Q: A glutamate on a helix of 6-pyruvoyl tetrahydrobiopterin synthase faces the CDR2 loop of a designed nanobody.

The synthase is the target: MGDPIVYLTRIESFSAAHRLHSLQLSDQDNYEIYGKCNNPNGHGHNYKVEITIKGKVDKQTGMVMNITDLKKIIQETIMEVLDHKNLDQDVPYFKEIVSTTENLSVFIWKQLSSSLPSGMLHCVKIHETDKNIVEFYGEFDKSV

The nanobody starts as: EVQLVESGGGLVQAGGSLRLSCVASGIEEGLKNLAWYRQPPGNERDWVATILRMFNFYADSVKGRFTVSRDNAKNTLYLQMNSLEPEDTATYYCWDFEKFIWGQGTLVTVSS

Modelled complex:
């Protein structure tokens, strides 16, 4: 019988401000598409982020990964970069990329995919609100 | 303005060692959230290793052979590469994934 593969989720929260604005669109199109979220003064969210990893359960420790280590990694790569920040002004990634929750999930994936054991990151799930949730599994469309 | 400059690349025989350096200029915060990537000829950039404040991570292909370290007094990130194999041949880049800055790269060629 093979070793069990287990999924482990760590949840963290951060607060950030942003504006939904695309450099690829006219000012009129930005206002029509994003509405109130295009306000030049910005707005904020209390984001909840669920980081799911997967791996074999170590027979000696009984763990996929030490939870304390996972917490510290998320703190250093995600929370210190995003918490109490303006996404568009403080995070270079969002200077030319619209700070939608979808794009935020891709950003977080990129930060973590080279900050965890290879192949371990399974899902980045972001709650923008209690009702608006995005999941990213690291899939990129290779088709044209 | 912030710049990253890699050095220490060259030609080495398989089984040999090299130490790469990445000197960061224009940074006053100390080195953190840095990574090494490599681009084999004709291929995309691949992640090699990451250094965080308290953790180092390595791609499976280099684990046990490569070690990252830093000297904050010199604003320098190092990649010690041991037991080199021909498939390690690539241009090696330093990346700051907090500030989103690449270095210019240093070429490593490993001959059989």
């Amino acid at each position: 019988m093979g070793d069990p593969i287990v999924y482990l989720t760590r949840i963290e929260s951060f607060s950030a401000a942003h504006r939904l604005h695309s450099l690829q669109l006219s000012d009129q199109d930005n206002y029509e598409i994003y509405g109130k979220c295009n306000n030049p003064n910005g707005h904020g969210h209390n984001y909840k982020v669920e980081i799911t990893i997967k791996g074999k359960v170590d027979k000696q420790t009984g763990m996929v990964m030490n939870i304390t280590d996972l917490k510290k990694i998320i703190q250093e790569t995600i929370m210190e970069v995003l918490d109490h920040k303006n996404l568009d002004q403080d995070v270079p990634y969002f200077k030319e990329i619209v700070s939608t929750t979808e794009n935020l999930s891709v950003f977080i994936w990129k930060q973590l995919s080279s900050s965890l054991p290879s192949g371990m990151l399974h899902c980045v799930k972001i709650h923008e609100t209690d009702k608006n949730i995005v999941e990213f599994y690291g899939e990129f469309d290779k088709s044209v | 303005e912030v710049q990253l400059v890699e050095s220490g690349g060259g030609l080495v025989q398989a089984g040999g060692s090299l130490r790469l350096s990445c000197v960061a200029s224009g940074i006053e915060e100390g080195l953190k959230n840095l990574a090494w990537y490599r681009q084999p000829p004709g291929n995309e950039r691949d992640w090699v290793a990451t250094i965080l404040r308290m953790f180092n991570f390595y791609a499976d292909s280099v684990k046990g052979r490569f070690t990252v370290s830093r000297d904050n007094a010199k604003n320098t990130l190092y990649l010690q590469m041991n037991s080199l194999e021909p498939e390690d041949t690539a241009t090696y880049y330093c990346w700051d994934f907090e500030k989103f800055i690449w270095g210019q790269g240093t070429l490593v060629t490993v001959s059989s």

How do they meet?

A: Every structure and outcome here is a computed prediction rather than a measurement. Numbering runs sequentially along each chain, not by an antibody scheme. That glutamate is target E76, which binder R53 lies against. Binder L52, F55 and F57 cover nearby helix and loop residues, W47 and T50 meet target S114, and F100 in CDR3 rests on target P92, Y93 and F107. Mutations are always in the binder, and each step is compared with the baseline, the best design so far.

Q: The first step is R53N with K99N. R53 packs against target E76, hydrogen-bonds to it through its backbone and forms a salt bridge with E80. K99, in CDR3, grazes target P92. What happens?

A: Predicted affinity decreases sharply, and no reliable pose emerges. Losing the arginine's contacts is a plausible cause, but this step cannot separate the mutations.

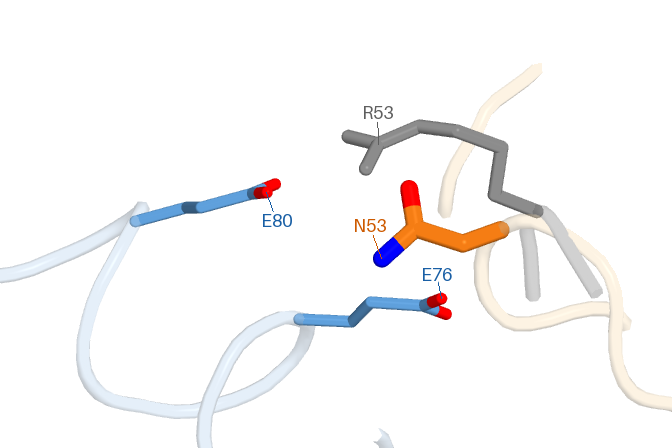
R53N overlaid on the earlier pose by target E76 and E80, with the old side chain gray, the new one orange and target residues blue. The close-ups each come from a single predicted structure, whose polar contacts are dashed; a bond that most other predictions lack is treated as absent in the text.

Q: What about R53S alone, replacing the same partner of target E76 and E80?

A: It comes out far behind in the prediction, again without a dependable pose. Serine probably gives up the arginine's reach and charge, with nothing here to compensate.

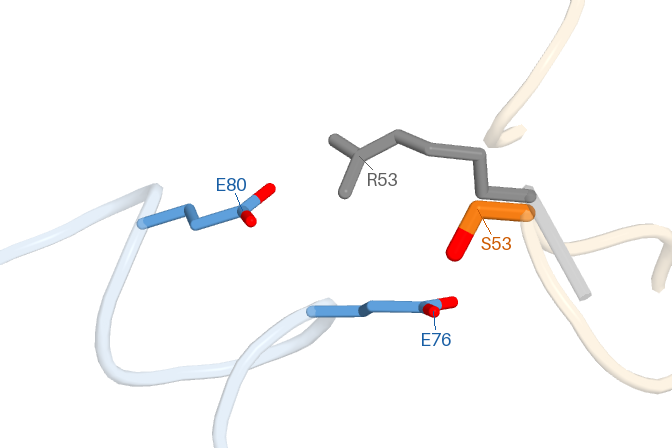
R53S overlaid on the earlier pose by target E76 and E80.

Q: E98, in CDR3, has no consistent target contact. What does E98Y do?

A: Predicted affinity increases, making this the baseline. Y98 only brushes target E80, V81 and K85, so the benefit may come partly from removing a negative charge near E80.

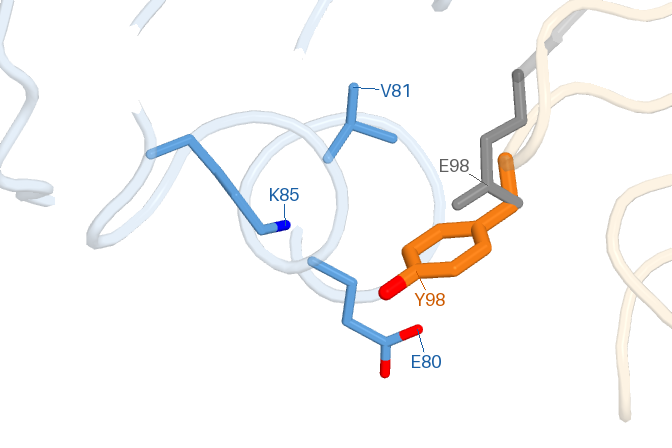
E98Y with target E80, V81 and K85.

Q: In CDR2, L52 now lies against target I73, E76 and T77, and M54 against K72. How does L52N with M54F fare?

A: The pair falls far behind in the prediction and cannot be placed with confidence. Polar asparagine may suit the leucine's niche poorly, or phenylalanine may be too bulky.

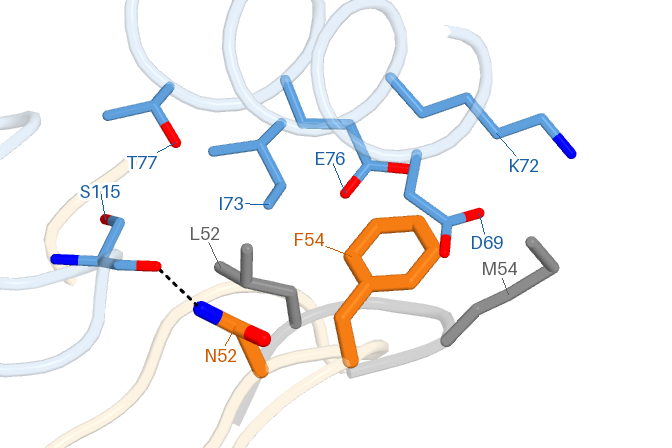
L52N and M54F with target D69, K72, I73, E76, T77 and S115.

Q: And L52M alone, against the same target I73, E76 and T77?

A: Predicted affinity decreases. M52 keeps those partners and adds target S115, while binder F97 gains target S114, so the contacts do not explain the loss.

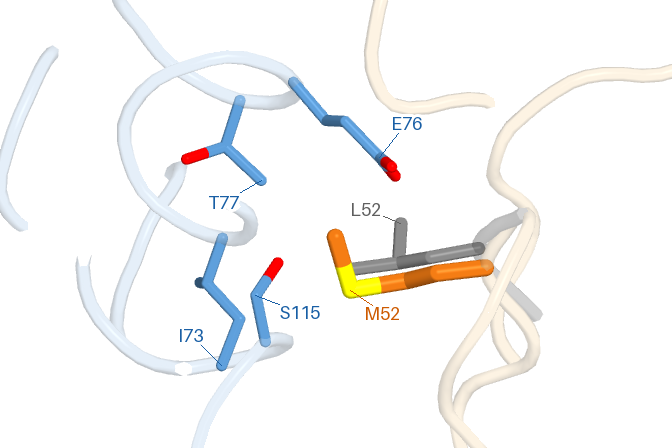
L52M with target I73, E76, T77 and S115.

Q: In this baseline, F100 rests on target V81, V91, P92 and F107. What follows from F100S?

A: A large decrease in predicted affinity. Serine retains only P92, which suggests that this hydrophobic patch needs a large side chain to cover it.

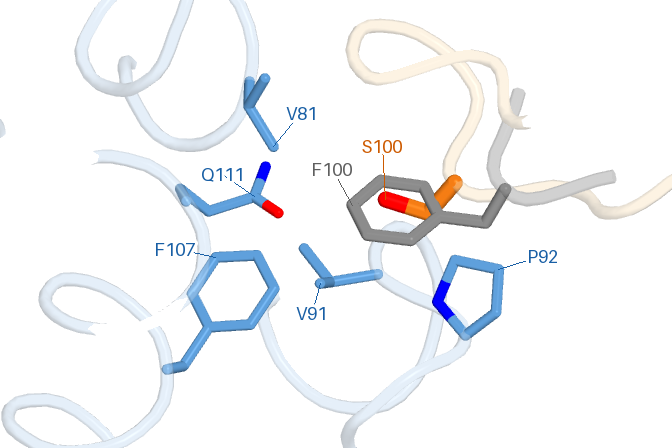
F100S with target V81, V91, P92, F107 and Q111.

Q: N33, in CDR1, skims target E76 and E80. What about N33D?

A: It comes out behind in the prediction. D33 presses against E76, and the like charges probably repel. Binder W47 also shifts from target S114 to P117 and S118, binder F97 picks up S114, and binder F57 loses target L116.

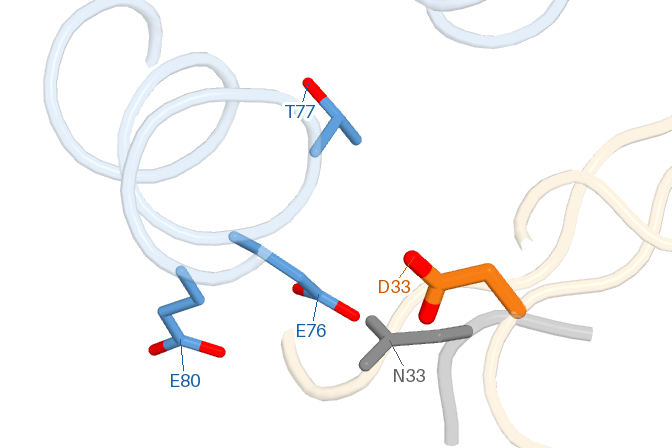
N33D with target E76, T77 and E80.

Q: The next step combines M54S and F97L. M54 leans on target K72, and F97, in CDR3, on target T77. What is the result?

A: The pair comes out ahead in the prediction and joins the baseline. S54 hydrogen-bonds to target E76 through both backbone and side chain, while L97 lightly meets target Q111, S114 and S115. Binder Y98 gains target P92, and binder L52 loses target I73. A hydroxyl suits the E76 carboxylate and may explain the gain, but neither mutation is tested alone.

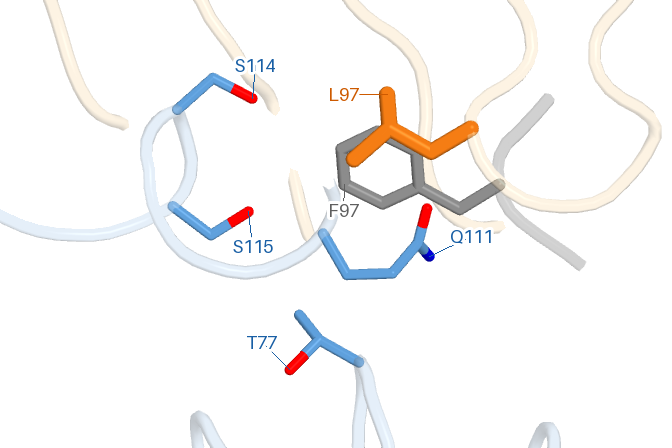
F97L with target T77, Q111, S114 and S115.

Q: What about L52K, R53Y, S54H and F57L together in CDR2? L52 touches target T77, R53 forms salt bridges with E76 and E80, S54 bonds to E76, and F57 covers I73, S115, L116 and P117.

A: Predicted affinity decreases steeply, with no trustworthy pose. Charge, hydrogen bonding and hydrophobic shape all change at once, so no single mutation can be blamed.

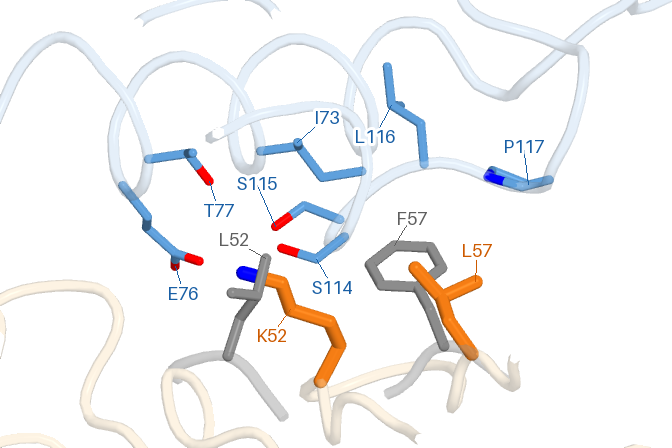
F57L and L52K with target I73, E76, T77 and S114 through P117.

Q: Another step combines N33V, L52M, R53P and F100Y. N33 now hydrogen-bonds to the backbone of target E76, L52 touches T77, R53 pairs with E76 and E80, and F100 sits on Y93 and F107. How does it compare?

A: Predicted affinity increases, and all four enter the baseline. V33 grazes target E76, P53 packs against it, M52 spans I73, E76, T77 and S115, and Y100 keeps Y93 and F107. Binder Y37 gains a hydrogen bond to target S114, and L97 settles against target Q111. Binder Y98 leaves target D90 and P92 to bond with the E76 backbone.

So the salt bridges are dispensable here, and L52M, unfavorable alone, is acceptable in this company. Proline may stiffen the loop in a useful shape, though no mutation can take individual credit.

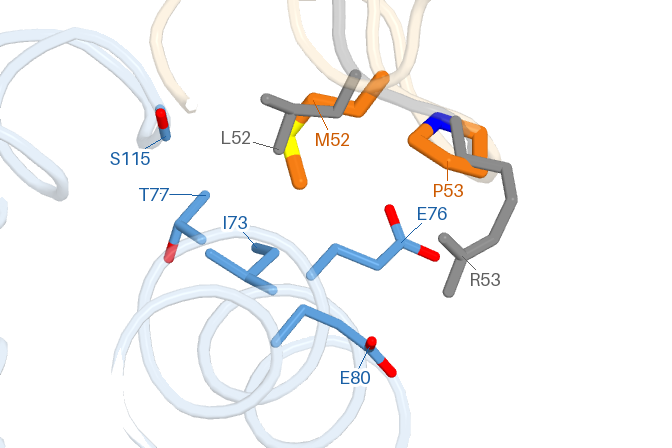
L52M and R53P with target I73, E76, T77, E80 and S115.

Q: K99 still has only glancing contact with target P92. What does K99L change?

A: Predicted affinity stays about level, and the baseline keeps K99. Leucine grazes P92 too, suggesting a position at the margin of the interface.

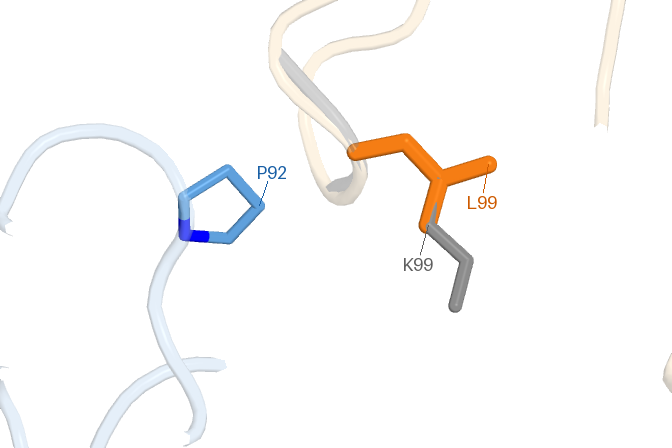
K99L with target P92.

Q: And G30P with F57R? G30, in CDR1, has no lasting target contact, while F57 covers target I73, S115, L116 and P117.

A: The prediction is essentially unchanged, so neither is kept. R57 lies against I73 and S115 and hydrogen-bonds to the S115 backbone. Binder W47 gains target S115 and L116, while binder M52 and Y98 lose some packing. The gains and losses may cancel.

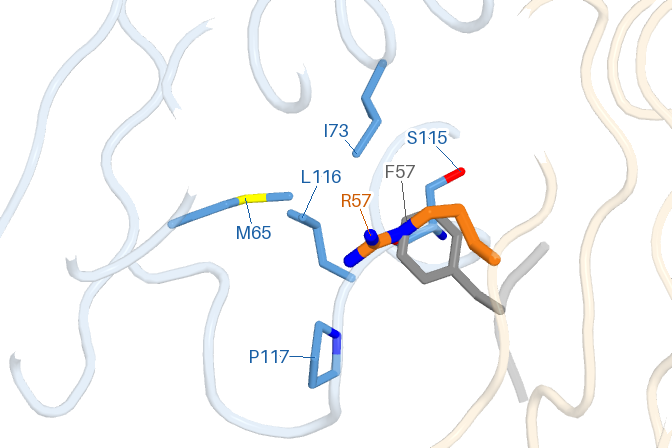
F57R with target M65, I73, S115, L116 and P117.

Q: Suppose F57R, on that same patch, comes with M52R. M52 lies along target I73, E76, T77 and S115.

A: That design comes out far behind in the prediction and has no convincing pose. Since F57R is tolerated alongside G30P, suspicion falls on a charge in the niche at 52, or on having two arginines close together.

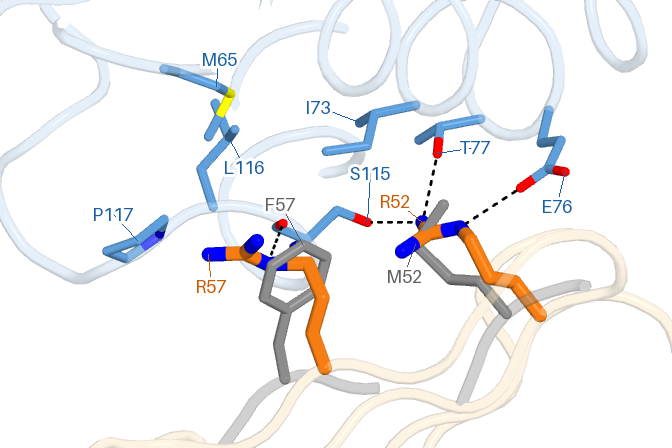
M52R and F57R with target M65, I73, E76, T77 and S115 through P117.

Q: F55, in CDR2, lies across target D69, K72 and I73. How does F55I do?

A: Predicted affinity decreases greatly. I55 reaches only D69. Binder S54 picks up target K72, but Y37 loses its bond to target S114 and M52 loses target T77. A shorter, branched side chain apparently cannot span the helix surface as the flat ring does.

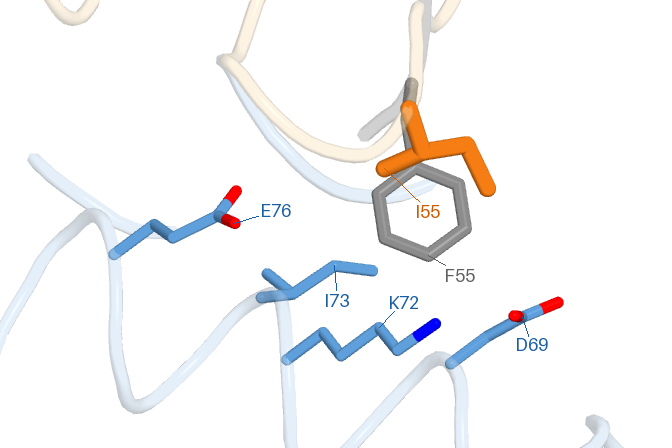
F55I with target D69, K72, I73 and E76.

Q: What of Y58F, A59V, K99Y and Y100D? Y58 and A59, in CDR2, skim target S118, K99 skims P92, and Y100 rests on Y93 and F107.

A: They land far behind in the prediction. F58 and V59 make no stable contact, Y99 still grazes target P92, and D100 merely brushes P92 and Y93. The binder's Y37 bond goes, as does M52's contact with target S115. Y100D is the likeliest cause, echoing F100S, though it is not isolated.

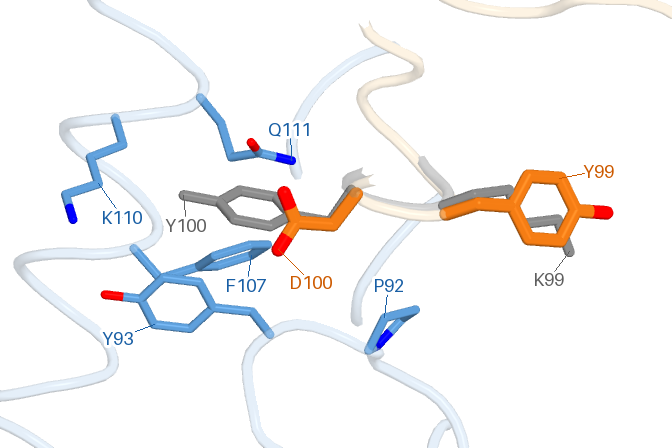
Y100D and K99Y with target P92, Y93, F107, K110 and Q111.

Q: P53 sits against target E76, and Y58 just reaches target S118. What happens with P53L and Y58Q?

A: Predicted affinity decreases. L53 keeps the packing and adds a backbone hydrogen bond to E76, while Q58 still skims S118. The contacts offer no explanation, although losing proline's rigidity might.

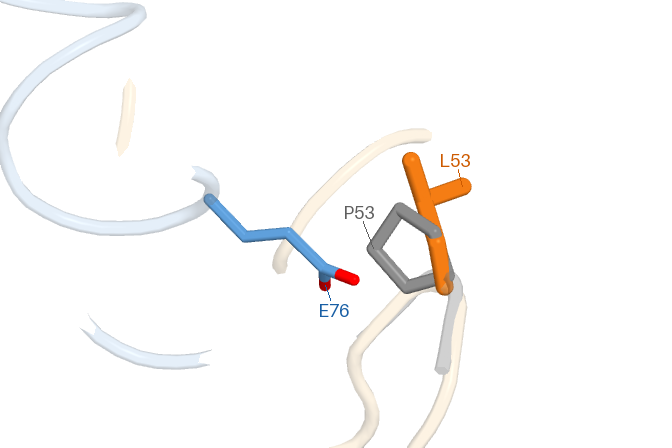
P53L with target E76.

Q: And F57H, changing the ring that covers target I73, S115, L116 and P117?

A: Histidine comes out behind in the prediction. It bonds to the S115 backbone and packs against S115 and P117, but gives up I73 and L116, and binder Y37 loses its bond to target S114. The smaller, more polar ring probably covers too little hydrophobic surface, whereas even arginine reaches I73.

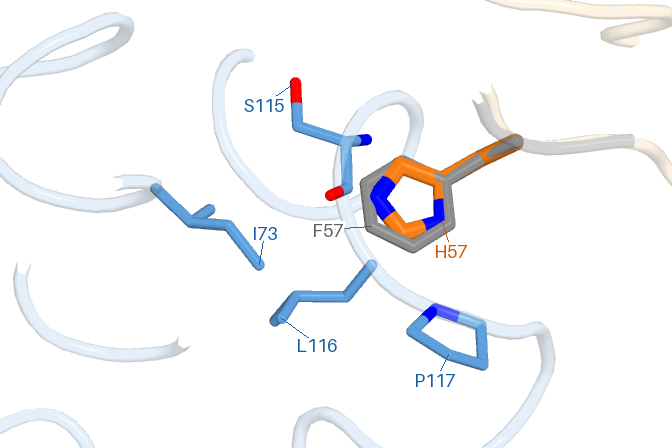
F57H with target I73, S115, L116 and P117.

Q: How about P53R, S54T, L97S and Y100N? P53 touches target E76 and S54 bonds to it. L97 meets target T77 and Q111, with a backbone bond to Q111, and Y100 covers target Y93 and F107.

A: There is a large decrease in predicted affinity. R53 regains salt bridges with target E76 and E80, T54 keeps a hydrogen bond to E76, and S97 bonds to Q111, but N100 scarcely reaches Y93. Binder Y37 and M52 lose contacts, and Y98 swaps its bond from target E76 to D90. The added polar contacts seem unable to replace lost packing, though the mutations' effects cannot be separated.

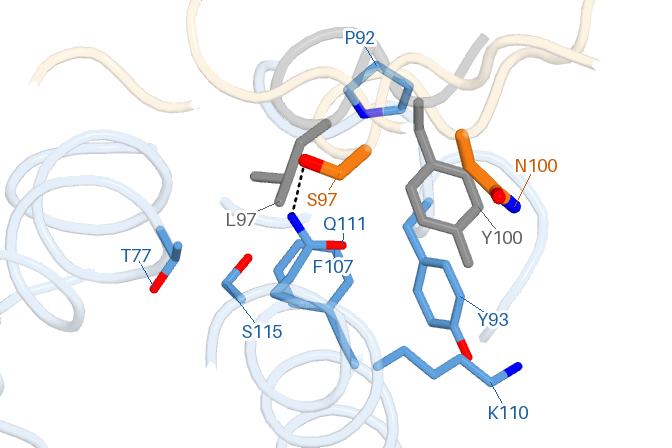
L97S and Y100N with target T77, P92, Y93, F107, K110, Q111 and S115.

Q: Which design is best overall?

A: The one carrying N33V, L52M, R53P, M54S, F97L, E98Y and F100Y. It comes out far ahead of the start in the prediction, with a confidently modelled interface.

Its sequence is: EVQLVESGGGLVQAGGSLRLSCVASGIEEGLKVLAWYRQPPGNERDWVATIMPSFNFYADSVKGRFTVSRDNAKNTLYLQMNSLEPEDTATYYCWDLYKYIWGQGTLVTVSS

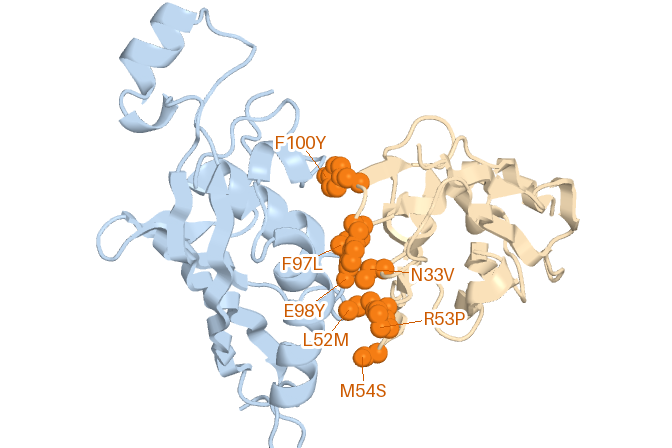
The final complex, with the target pale blue, the binder pale orange and side chains that differ from the start as orange spheres.

Q: What does this target want from a binder?

A: The predictions favor aromatic rings at binder 55, across target D69, K72 and I73, and at binder 100, on target Y93 and F107. At binder 57 they favor a side chain that reaches both target I73 and the S115 loop, as phenylalanine does. Position 52 suits leucine or methionine, depending on its neighbors.

Around target E76, the favored arrangement has binder P53 packing, S54 hydrogen-bonding and Y98 bonding to the target backbone. Binder L97 meets target T77 and Q111, while binder Y37, W47 and T50 hold target S114. Several of these residues arrive together, so they are best supported as a set.

The predictions disfavor acidic residues at binder 33 or 98 near the target's glutamates, and small polar residues at 53 or 100. Designs with polar or charged residues at 52 also fare poorly, though always alongside other mutations. Overall, they favor keeping the hydrophobic patches covered over trading that cover for extra polar contacts.